# Nanobody side chains against a phage ABA sandwich domain

The site on this target mixes exposed nonpolar side chains with amides and acidic groups. The chemical problem was to cover the nonpolar surface without cutting the polar groups off from water or a hydrogen-bonding partner. The target was a phage ABA sandwich domain-containing protein from Bacillales, possibly one domain of it, and the binder was a 114-residue nanobody. All structures and outcomes here were predicted by computation, and none was measured.

Target sequence: MNKTDSIARRILGWKLNRWDRWYDYEKGVFIHDSEFQPEQNLDHAMIIVEKLEEIGFSYTTNGVSEVSFNDVRAKGETLQQAIINAAYSIIEKISITESGRIWRQIC

Starting nanobody: QVQLVESGGGLVQAGGSLRLSCAASGSISSDSPGGWYRQAPGKQRELVAAIVRRDETVYADSVKGRFTLSRDNAKNTVYLQMNSLKPEDTAVYYCNVSSSDNYWGQGTQVTVSS

Backbone model:
Amino acid sequence: MNKTDSIARRILGWKLNRWDRWYDYEKGVFIHDSEFQPEQNLDHAMIIVEKLEEIGFSYTTNGVSEVSFNDVRAKGETLQQAIINAAYSIIEKISITESGRIWRQIC
Amino acid sequence: QVQLVESGGGLVQAGGSLRLSCAASGSISSDSPGGWYRQAPGKQRELVAAIVRRDETVYADSVKGRFTLSRDNAKNTVYLQMNSLKPEDTAVYYCNVSSSDNYWGQGTQVTVSS
């Protein structure tokens, strides 16, 4: 499972169905692959940022290649990759349940 | 569908100025990220400046204080004002708008001679 899939599951709270399509249980909608390609599309990467801000993280940038969520910081070859790397570091440093709802309550 | 039309590139002496324009055809949200990337020969494409969302603009360290990004929502156009140009700024400059789909211009050459 790549970093983007882990972020979709652990931070965005989406579930993968048997046809490899993401489902957002909070909104009751399917997410097509073209709607979430954050490695190449900054607007899609900002979905991750906005979710983390919603649950209480503070997003900052340093230049165009480094991103921080609170004290979790990461670099990337692109701003999108820095966002992905920083979000993934949150997953690695914090034991996150499969439900993203704990995040909203903590923050 | 959105098409991006870039203009304003060219040849300029070091210390000079250029203003790049990127006009979008079609409807683009004012909240969609938009900006400029550049690619010099033999190097990877790098982000130069982007309006990431309504109140946030990011700049590469190498261009801070010299380049200014702005957006005219009425004209659906993003501008990059490039001042104090250096030979190191020589590259093909690409406009990008990231909405539900990711749109790129075809690129405009900027050449800064010493």

Numbering runs sequentially along each chain and follows no antibody scheme. At the start, the binder's CDR1 and CDR3 loops met the target between Gln40 and His44, while CDR2 and framework Leu47 lay against a surface including target Leu42, Met46, Val64 and Leu79. Each round made replacements in the working design, the best so far, and was compared with it.

## CDR1 and CDR3 around target Asn41

Round 1 changed Pro33 to His in CDR1, and Ser100 to Tyr and Asp101 to Asn in CDR3, and the predicted affinity moved downward. Pro33 had rested on target Leu42 and Asp43, the Ser100 backbone had hydrogen-bonded to target His44, and Asp101 had grazed target Asn41. The variant had no reliable pose, and the loss could not be assigned to any one replacement.

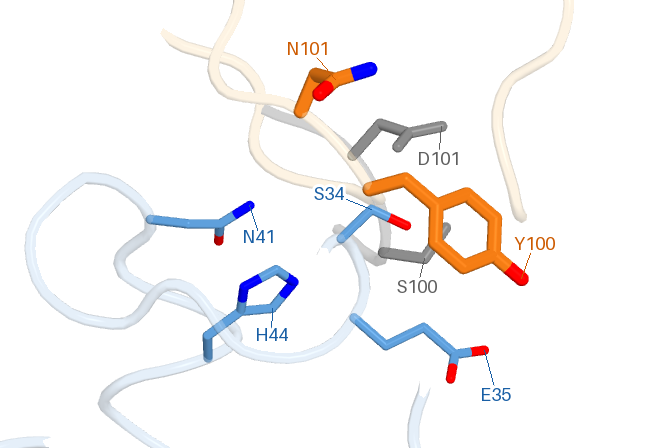
Ser100 to Tyr and Asp101 to Asn near target Ser34, Glu35, Asn41 and His44, with old side chains gray, new ones orange and target residues blue. The close-ups each come from a single predicted structure, whose polar contacts are dashed; the description keeps to bonds found in a majority of the models.

Carrying Gly34 to Ala in CDR1, the modelled complex of round 2 appeared more stable, and it became the working design. Neither residue made steady contact with the target, so contacts did not explain the gain. Alanine restricts the backbone more than glycine and may have steadied the neighbouring Pro33.

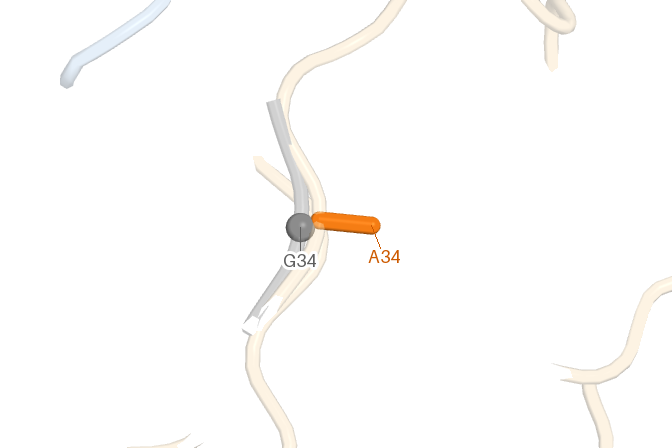
Gly34 to Ala, with no target residue close enough to be drawn.

In round 3, Pro33 to Ser in CDR1 with Glu56 to Ile in CDR2 was expected to weaken the complex greatly. No dependable pose emerged. Glu56 had only brushed target Tyr59, whereas serine removed the rigid proline ring that lay on target Leu42 and Asp43. Both variants lacking Pro33 had lost ground, which suggested a role for the ring, although each carried other replacements.

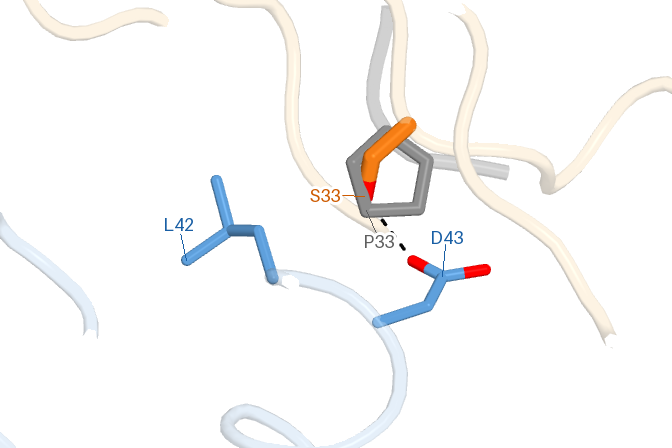
Pro33 to Ser beside target Leu42 and Asp43.

Under Ser99 to Arg in CDR3, in round 4, the predicted affinity fell. The backbone at 99 kept its hydrogen bond to target Asn41 and added one to His44, so lost contacts did not account for the result. The new positive charge formed no salt bridge, despite the nearby target Asp43.

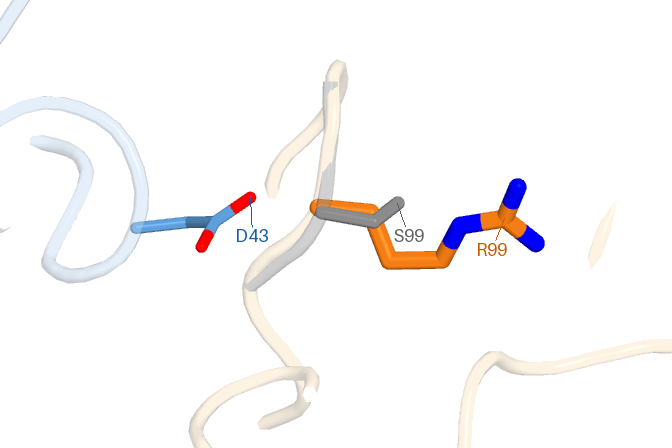
Ser99 to Arg near target Asp43.

## CDR2 and CDR1 along the target's helix

With Val52 to Leu in CDR2, the round 5 complex appeared more stable in the model, and the replacement was kept. Valine had packed against target Leu42 and Met46. Leucine held these and also reached target Tyr59 and Leu79, so its extra length probably filled the nonpolar patch better. The gain came even though binder Glu56 now sat near the like-charged target Glu53.

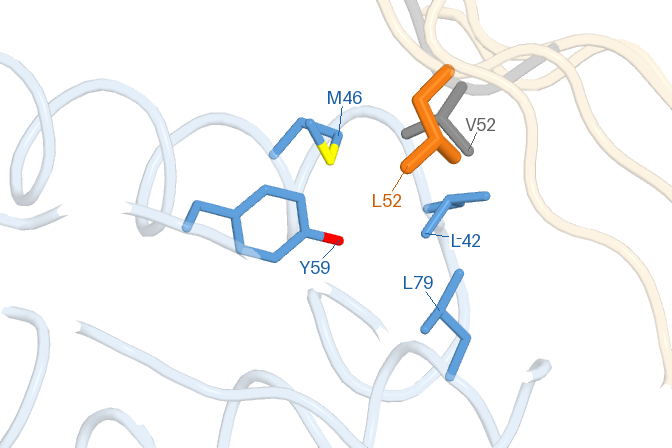
Val52 to Leu among target Leu42, Met46, Tyr59 and Leu79.

In round 6, Asp31 to Thr in CDR1 was expected to leave the complex about unchanged, and it was not adopted. The faint contact of Asp31 with target Asp43 disappeared, while binder Glu56 left target Glu53 and settled on target Tyr59. Easing these encounters between acids brought no evident benefit.

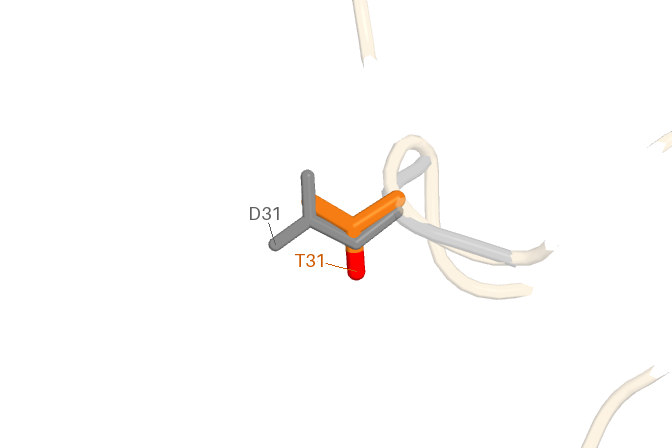
Asp31 to Thr, with no target residue within drawing range.

Under Asp55 to Gly in CDR2, the predicted affinity dropped sharply in round 7. Neither residue had a steady target contact, but binder Arg53 rearranged. It gave up its salt bridge to target Glu53, paired with the side chain and backbone of target Asp43, and lay against target Glu50. In this version of the loop, Asp55 may have helped to aim the arginine.

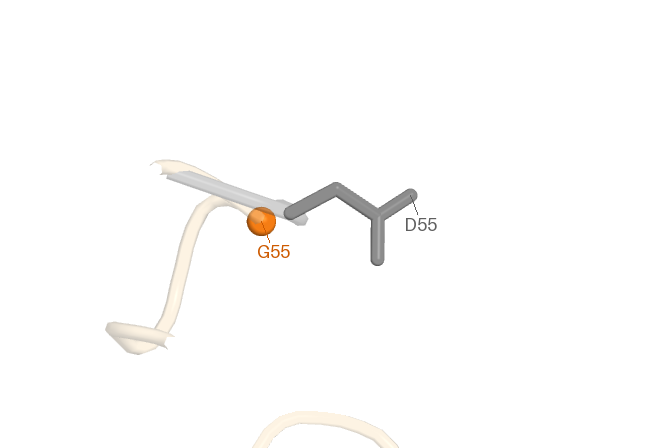
Asp55 to Gly, with no target residue near enough to show.

## CDR3 against target Gln40 to Asp43

Carrying Ser98 to His in CDR3, the modelled complex of round 8 appeared far less stable. The small serine had fitted against target Leu42 and Asp43, and the histidine variant could not be placed with confidence. There was probably too little room for a ring.

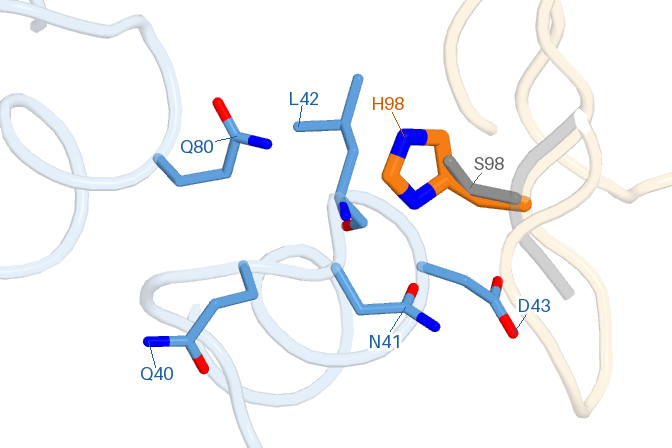
Ser98 to His, laid onto the earlier design's pose, with target Gln40, Asn41, Leu42, Asp43 and Gln80.

In round 9, Asn102 to His in CDR3 was expected to weaken the complex severely. Asparagine had hydrogen-bonded to the backbone of target Gln40 and packed against Asn41, and no reliable pose survived its replacement. Histidine can also donate a hydrogen bond, but its ring presumably could not match the geometry of the amide.

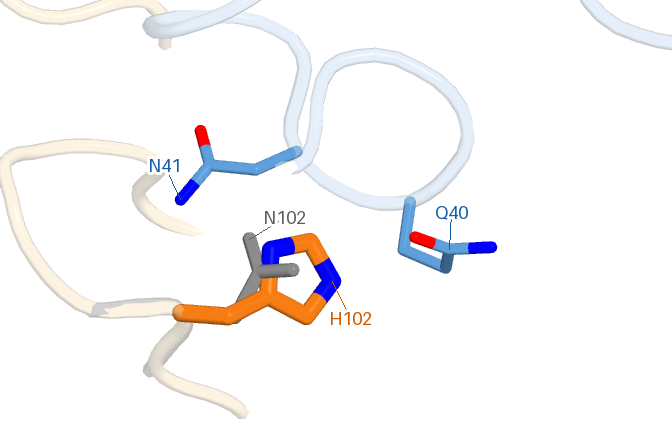
Asn102 to His beside target Gln40 and Asn41.

Under Ser99 to Phe in CDR3, in round 10, the predicted affinity moved far downward, and the pose became uncertain. Ser99 had bonded to target Asn41 through its backbone, which phenylalanine could in principle also do. The broad, rigid ring may have kept that backbone from seating.

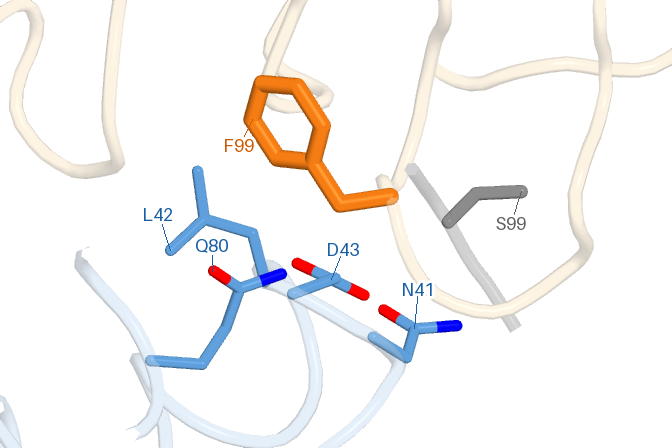
Ser99 to Phe, laid onto the earlier design's pose, with target Asn41, Leu42, Asp43 and Gln80.

With Tyr59 to Lys in CDR2, and Ser98 to Gly and Ser99 to Gly in CDR3, the round 11 complex was predicted to be less stable. Binder position 59 skimmed target Gly63 and Val64 both before and after, while Glu56 shifted onto target Tyr59.

CDR3 changed more. Gly98 no longer packed on target Leu42 and Asp43, the backbone at 99 switched from target Asn41 to Leu42, and Asp101 engaged target Gln40. The hydrogen bonds from Ser100 to target His44 and from Asn102 to target Gln40 were lost. The paired glycines may have let the loop slip, though no replacement was tested alone.

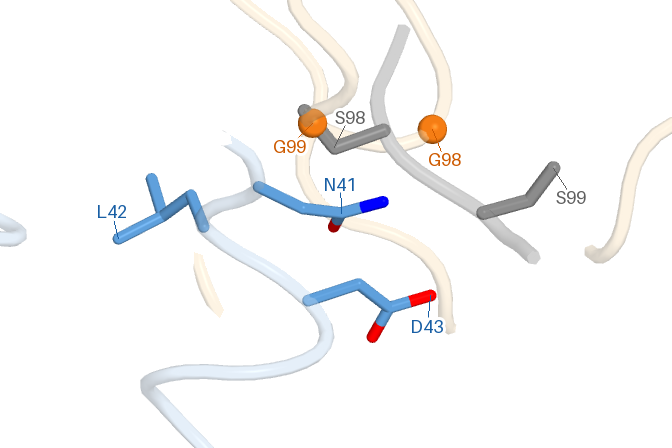
Ser98 to Gly and Ser99 to Gly near target Asn41, Leu42 and Asp43, with the old binder laid onto the new pose.

## The CDR2 face and the loops around it

In round 12, Asp31 to Ile in CDR1 with Leu52 to Val in CDR2 was expected to weaken the complex greatly. Asp31 had hardly met target Asp43, whereas Leu52 had spanned target Leu42, Met46, Tyr59 and Leu79. The variant had no trustworthy pose. Valine had supported one earlier, so the shorter side chain was probably only part of the cause.

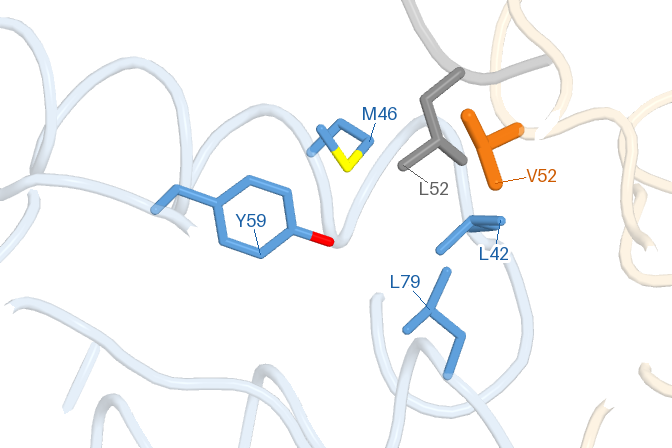
Leu52 to Val among target Leu42, Met46, Tyr59 and Leu79.

Under Leu52 to Ala alone, in round 13, the predicted affinity fell steeply, again without a dependable pose. A methyl group could cover little of the nonpolar patch that leucine had occupied. The order of leucine, then valine, then alanine suggested that this CDR2 position needed hydrophobic reach.

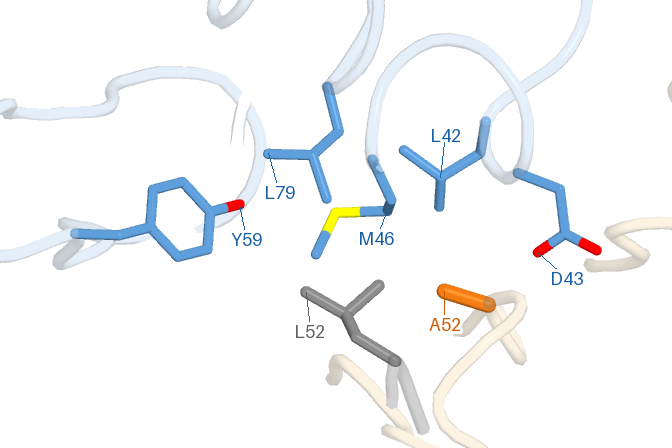
Leu52 to Ala facing target Leu42, Asp43, Met46, Tyr59 and Leu79.

Carrying Asp31 to Thr in CDR1, Arg54 to Pro in CDR2 and Ser100 to Arg in CDR3, the modelled complex of round 14 appeared more stable, and all three were carried forward. Arg100 lay against target Glu35 and formed a salt bridge with it, and its backbone bonded to target Asn41 as well as His44. Thr31 only grazed target Asp43, and Pro54 gave up a marginal contact with target Glu53. Binder Glu56 moved away from that acid and took over target Tyr59 from Leu52.

Thr31 alone had been neutral, so the new charge pair or a stiffer CDR2 was the likelier cause, but the round could not separate them.

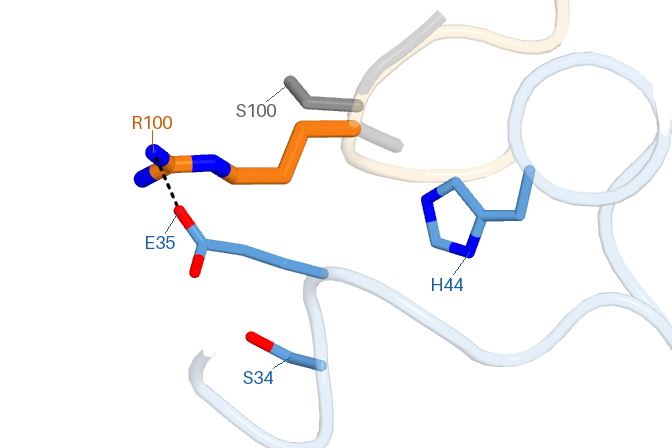
Ser100 to Arg near target Ser34, Glu35 and His44.

In round 15, Asp55 to Gly with Glu56 to Leu, both in CDR2, was expected to strengthen the complex, and the pair entered the working design. Position 55 stayed clear of the target. Leu56 packed on target Tyr59 as glutamate had, plausibly offering the aromatic ring a better, uncharged partner. Gly55 had been very costly in round 7, so its effect seemed to depend on its neighbours, now Pro54 and Leu56.

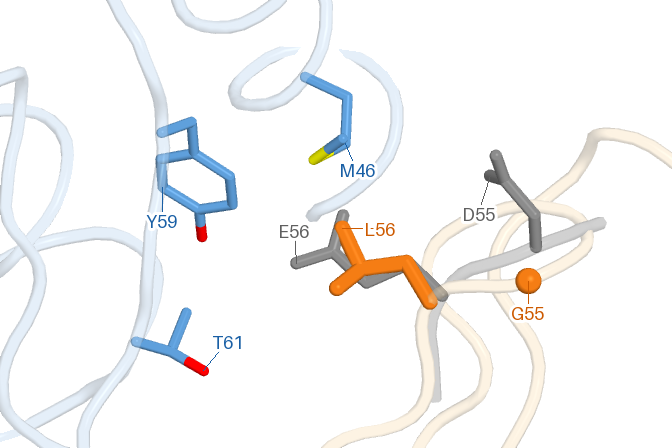
Glu56 to Leu and Asp55 to Gly near target Met46, Tyr59 and Thr61.

## The loops beside target Asp43 and His44

Under Ser32 to Tyr in CDR1 and Ser99 to Thr in CDR3, the predicted affinity hardly moved in round 16, and neither was kept. Tyr32 packed against target Asp43, which serine had only brushed, and Thr99 preserved the backbone bond to target Asn41. The added contact gave no net gain.

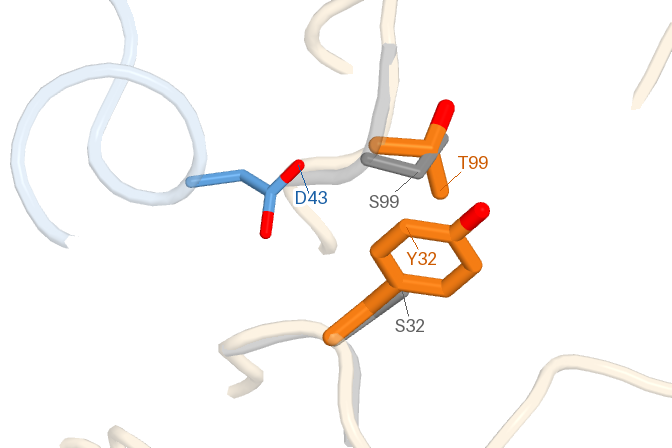
Ser99 to Thr and Ser32 to Tyr beside target Asp43.

With Ser99 to Leu in CDR3, the modelled complex of round 17 appeared about as stable as the working design, which kept its serine. The backbone bond to target Asn41 persisted. Size alone therefore seemed not to explain the losses with arginine and phenylalanine. Their charge or shape may have mattered, though both had been tried in earlier designs.

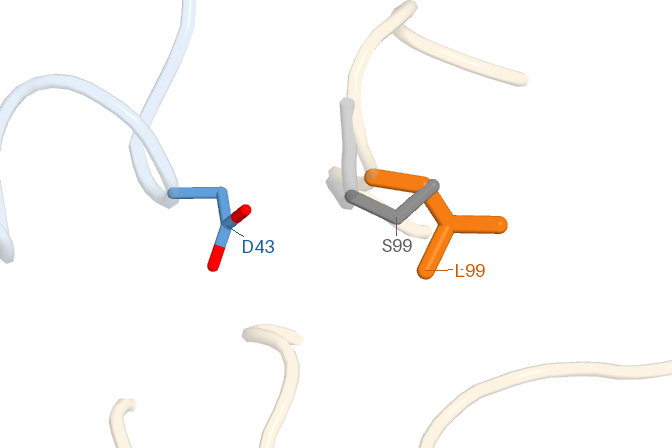
Ser99 to Leu near target Asp43.

In round 18, Arg100 to Glu in CDR3 was expected to weaken the complex. The backbone bonds to target Asn41 and His44 remained, which pointed to the side chain. A negative charge near target Glu35 was probably unfavourable. However, the Arg100 salt bridge no longer showed in the working design, so a general electrostatic preference was the safer inference.

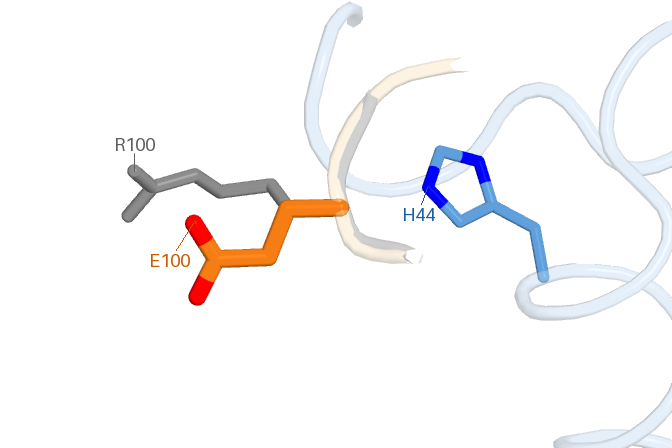
Arg100 to Glu beside target His44.

Under Ser98 to Met in CDR3, the predicted affinity fell sharply in round 19. The close fit of serine against target Leu42 and Asp43 gave way to an unreliable pose. Flexible methionine fared as poorly as histidine, which supported the idea of a tight space.

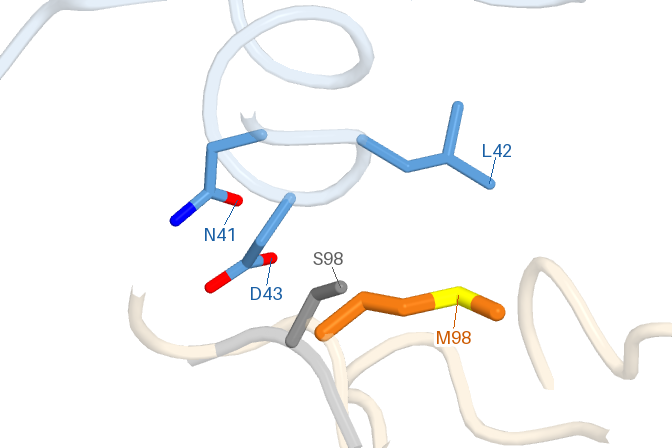
Ser98 to Met against target Asn41, Leu42 and Asp43.

## The whole interface

The best design overall came from round 15. It carried Thr31, Ala34, Leu52, Pro54, Gly55, Leu56 and Arg100, had a confidently modelled interface, and was predicted to bind far better than the starting nanobody.

Final nanobody: QVQLVESGGGLVQAGGSLRLSCAASGSISSTSPAGWYRQAPGKQRELVAAILRPGLTVYADSVKGRFTLSRDNAKNTVYLQMNSLKPEDTAVYYCNVSSRDNYWGQGTQVTVSS

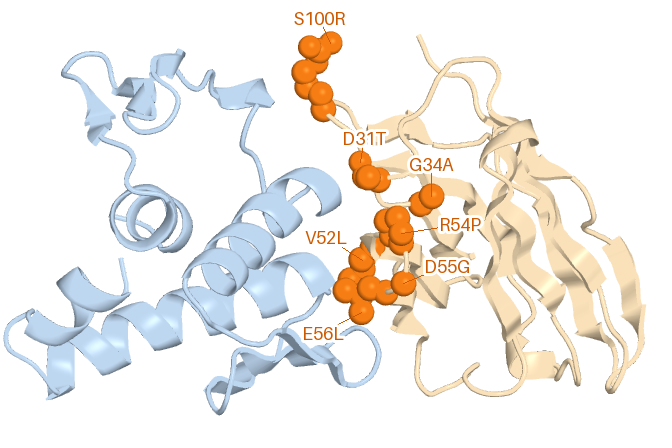
The final complex, with the target pale blue, the binder pale orange and side chains that differ from the start as orange spheres.

## What the target wants

The predictions favored nonpolar cover from CDR2, with Leu52 on target Leu42, Met46 and Leu79, and Leu56, tested only alongside Gly55, on target Tyr59. Binder Leu47, Val58 and Ala60 extended this cover around target Val64, and Arg53 paired with target Glu53, though none of these was varied.

Along target Gln40 to His44, the predictions favored a close, largely polar fit. Pro33 and a small serine at 98 sat on target Leu42 and Asp43, and the Asn102 amide bonded to the target Gln40 backbone. Binder positions 99 and 100 worked through backbone hydrogen bonds, with serine, threonine or leucine accepted at 99 and arginine preferred over glutamate at 100. Just off the interface, alanine was favored over glycine at 34.

The predictions argued against shortening Leu52, enlarging Ser98, putting histidine at 102, and putting arginine or phenylalanine at 99. Variants that lost Pro33 or had glycines at both 98 and 99 also fared worse, and Gly55 was favored only once the loop around it had changed.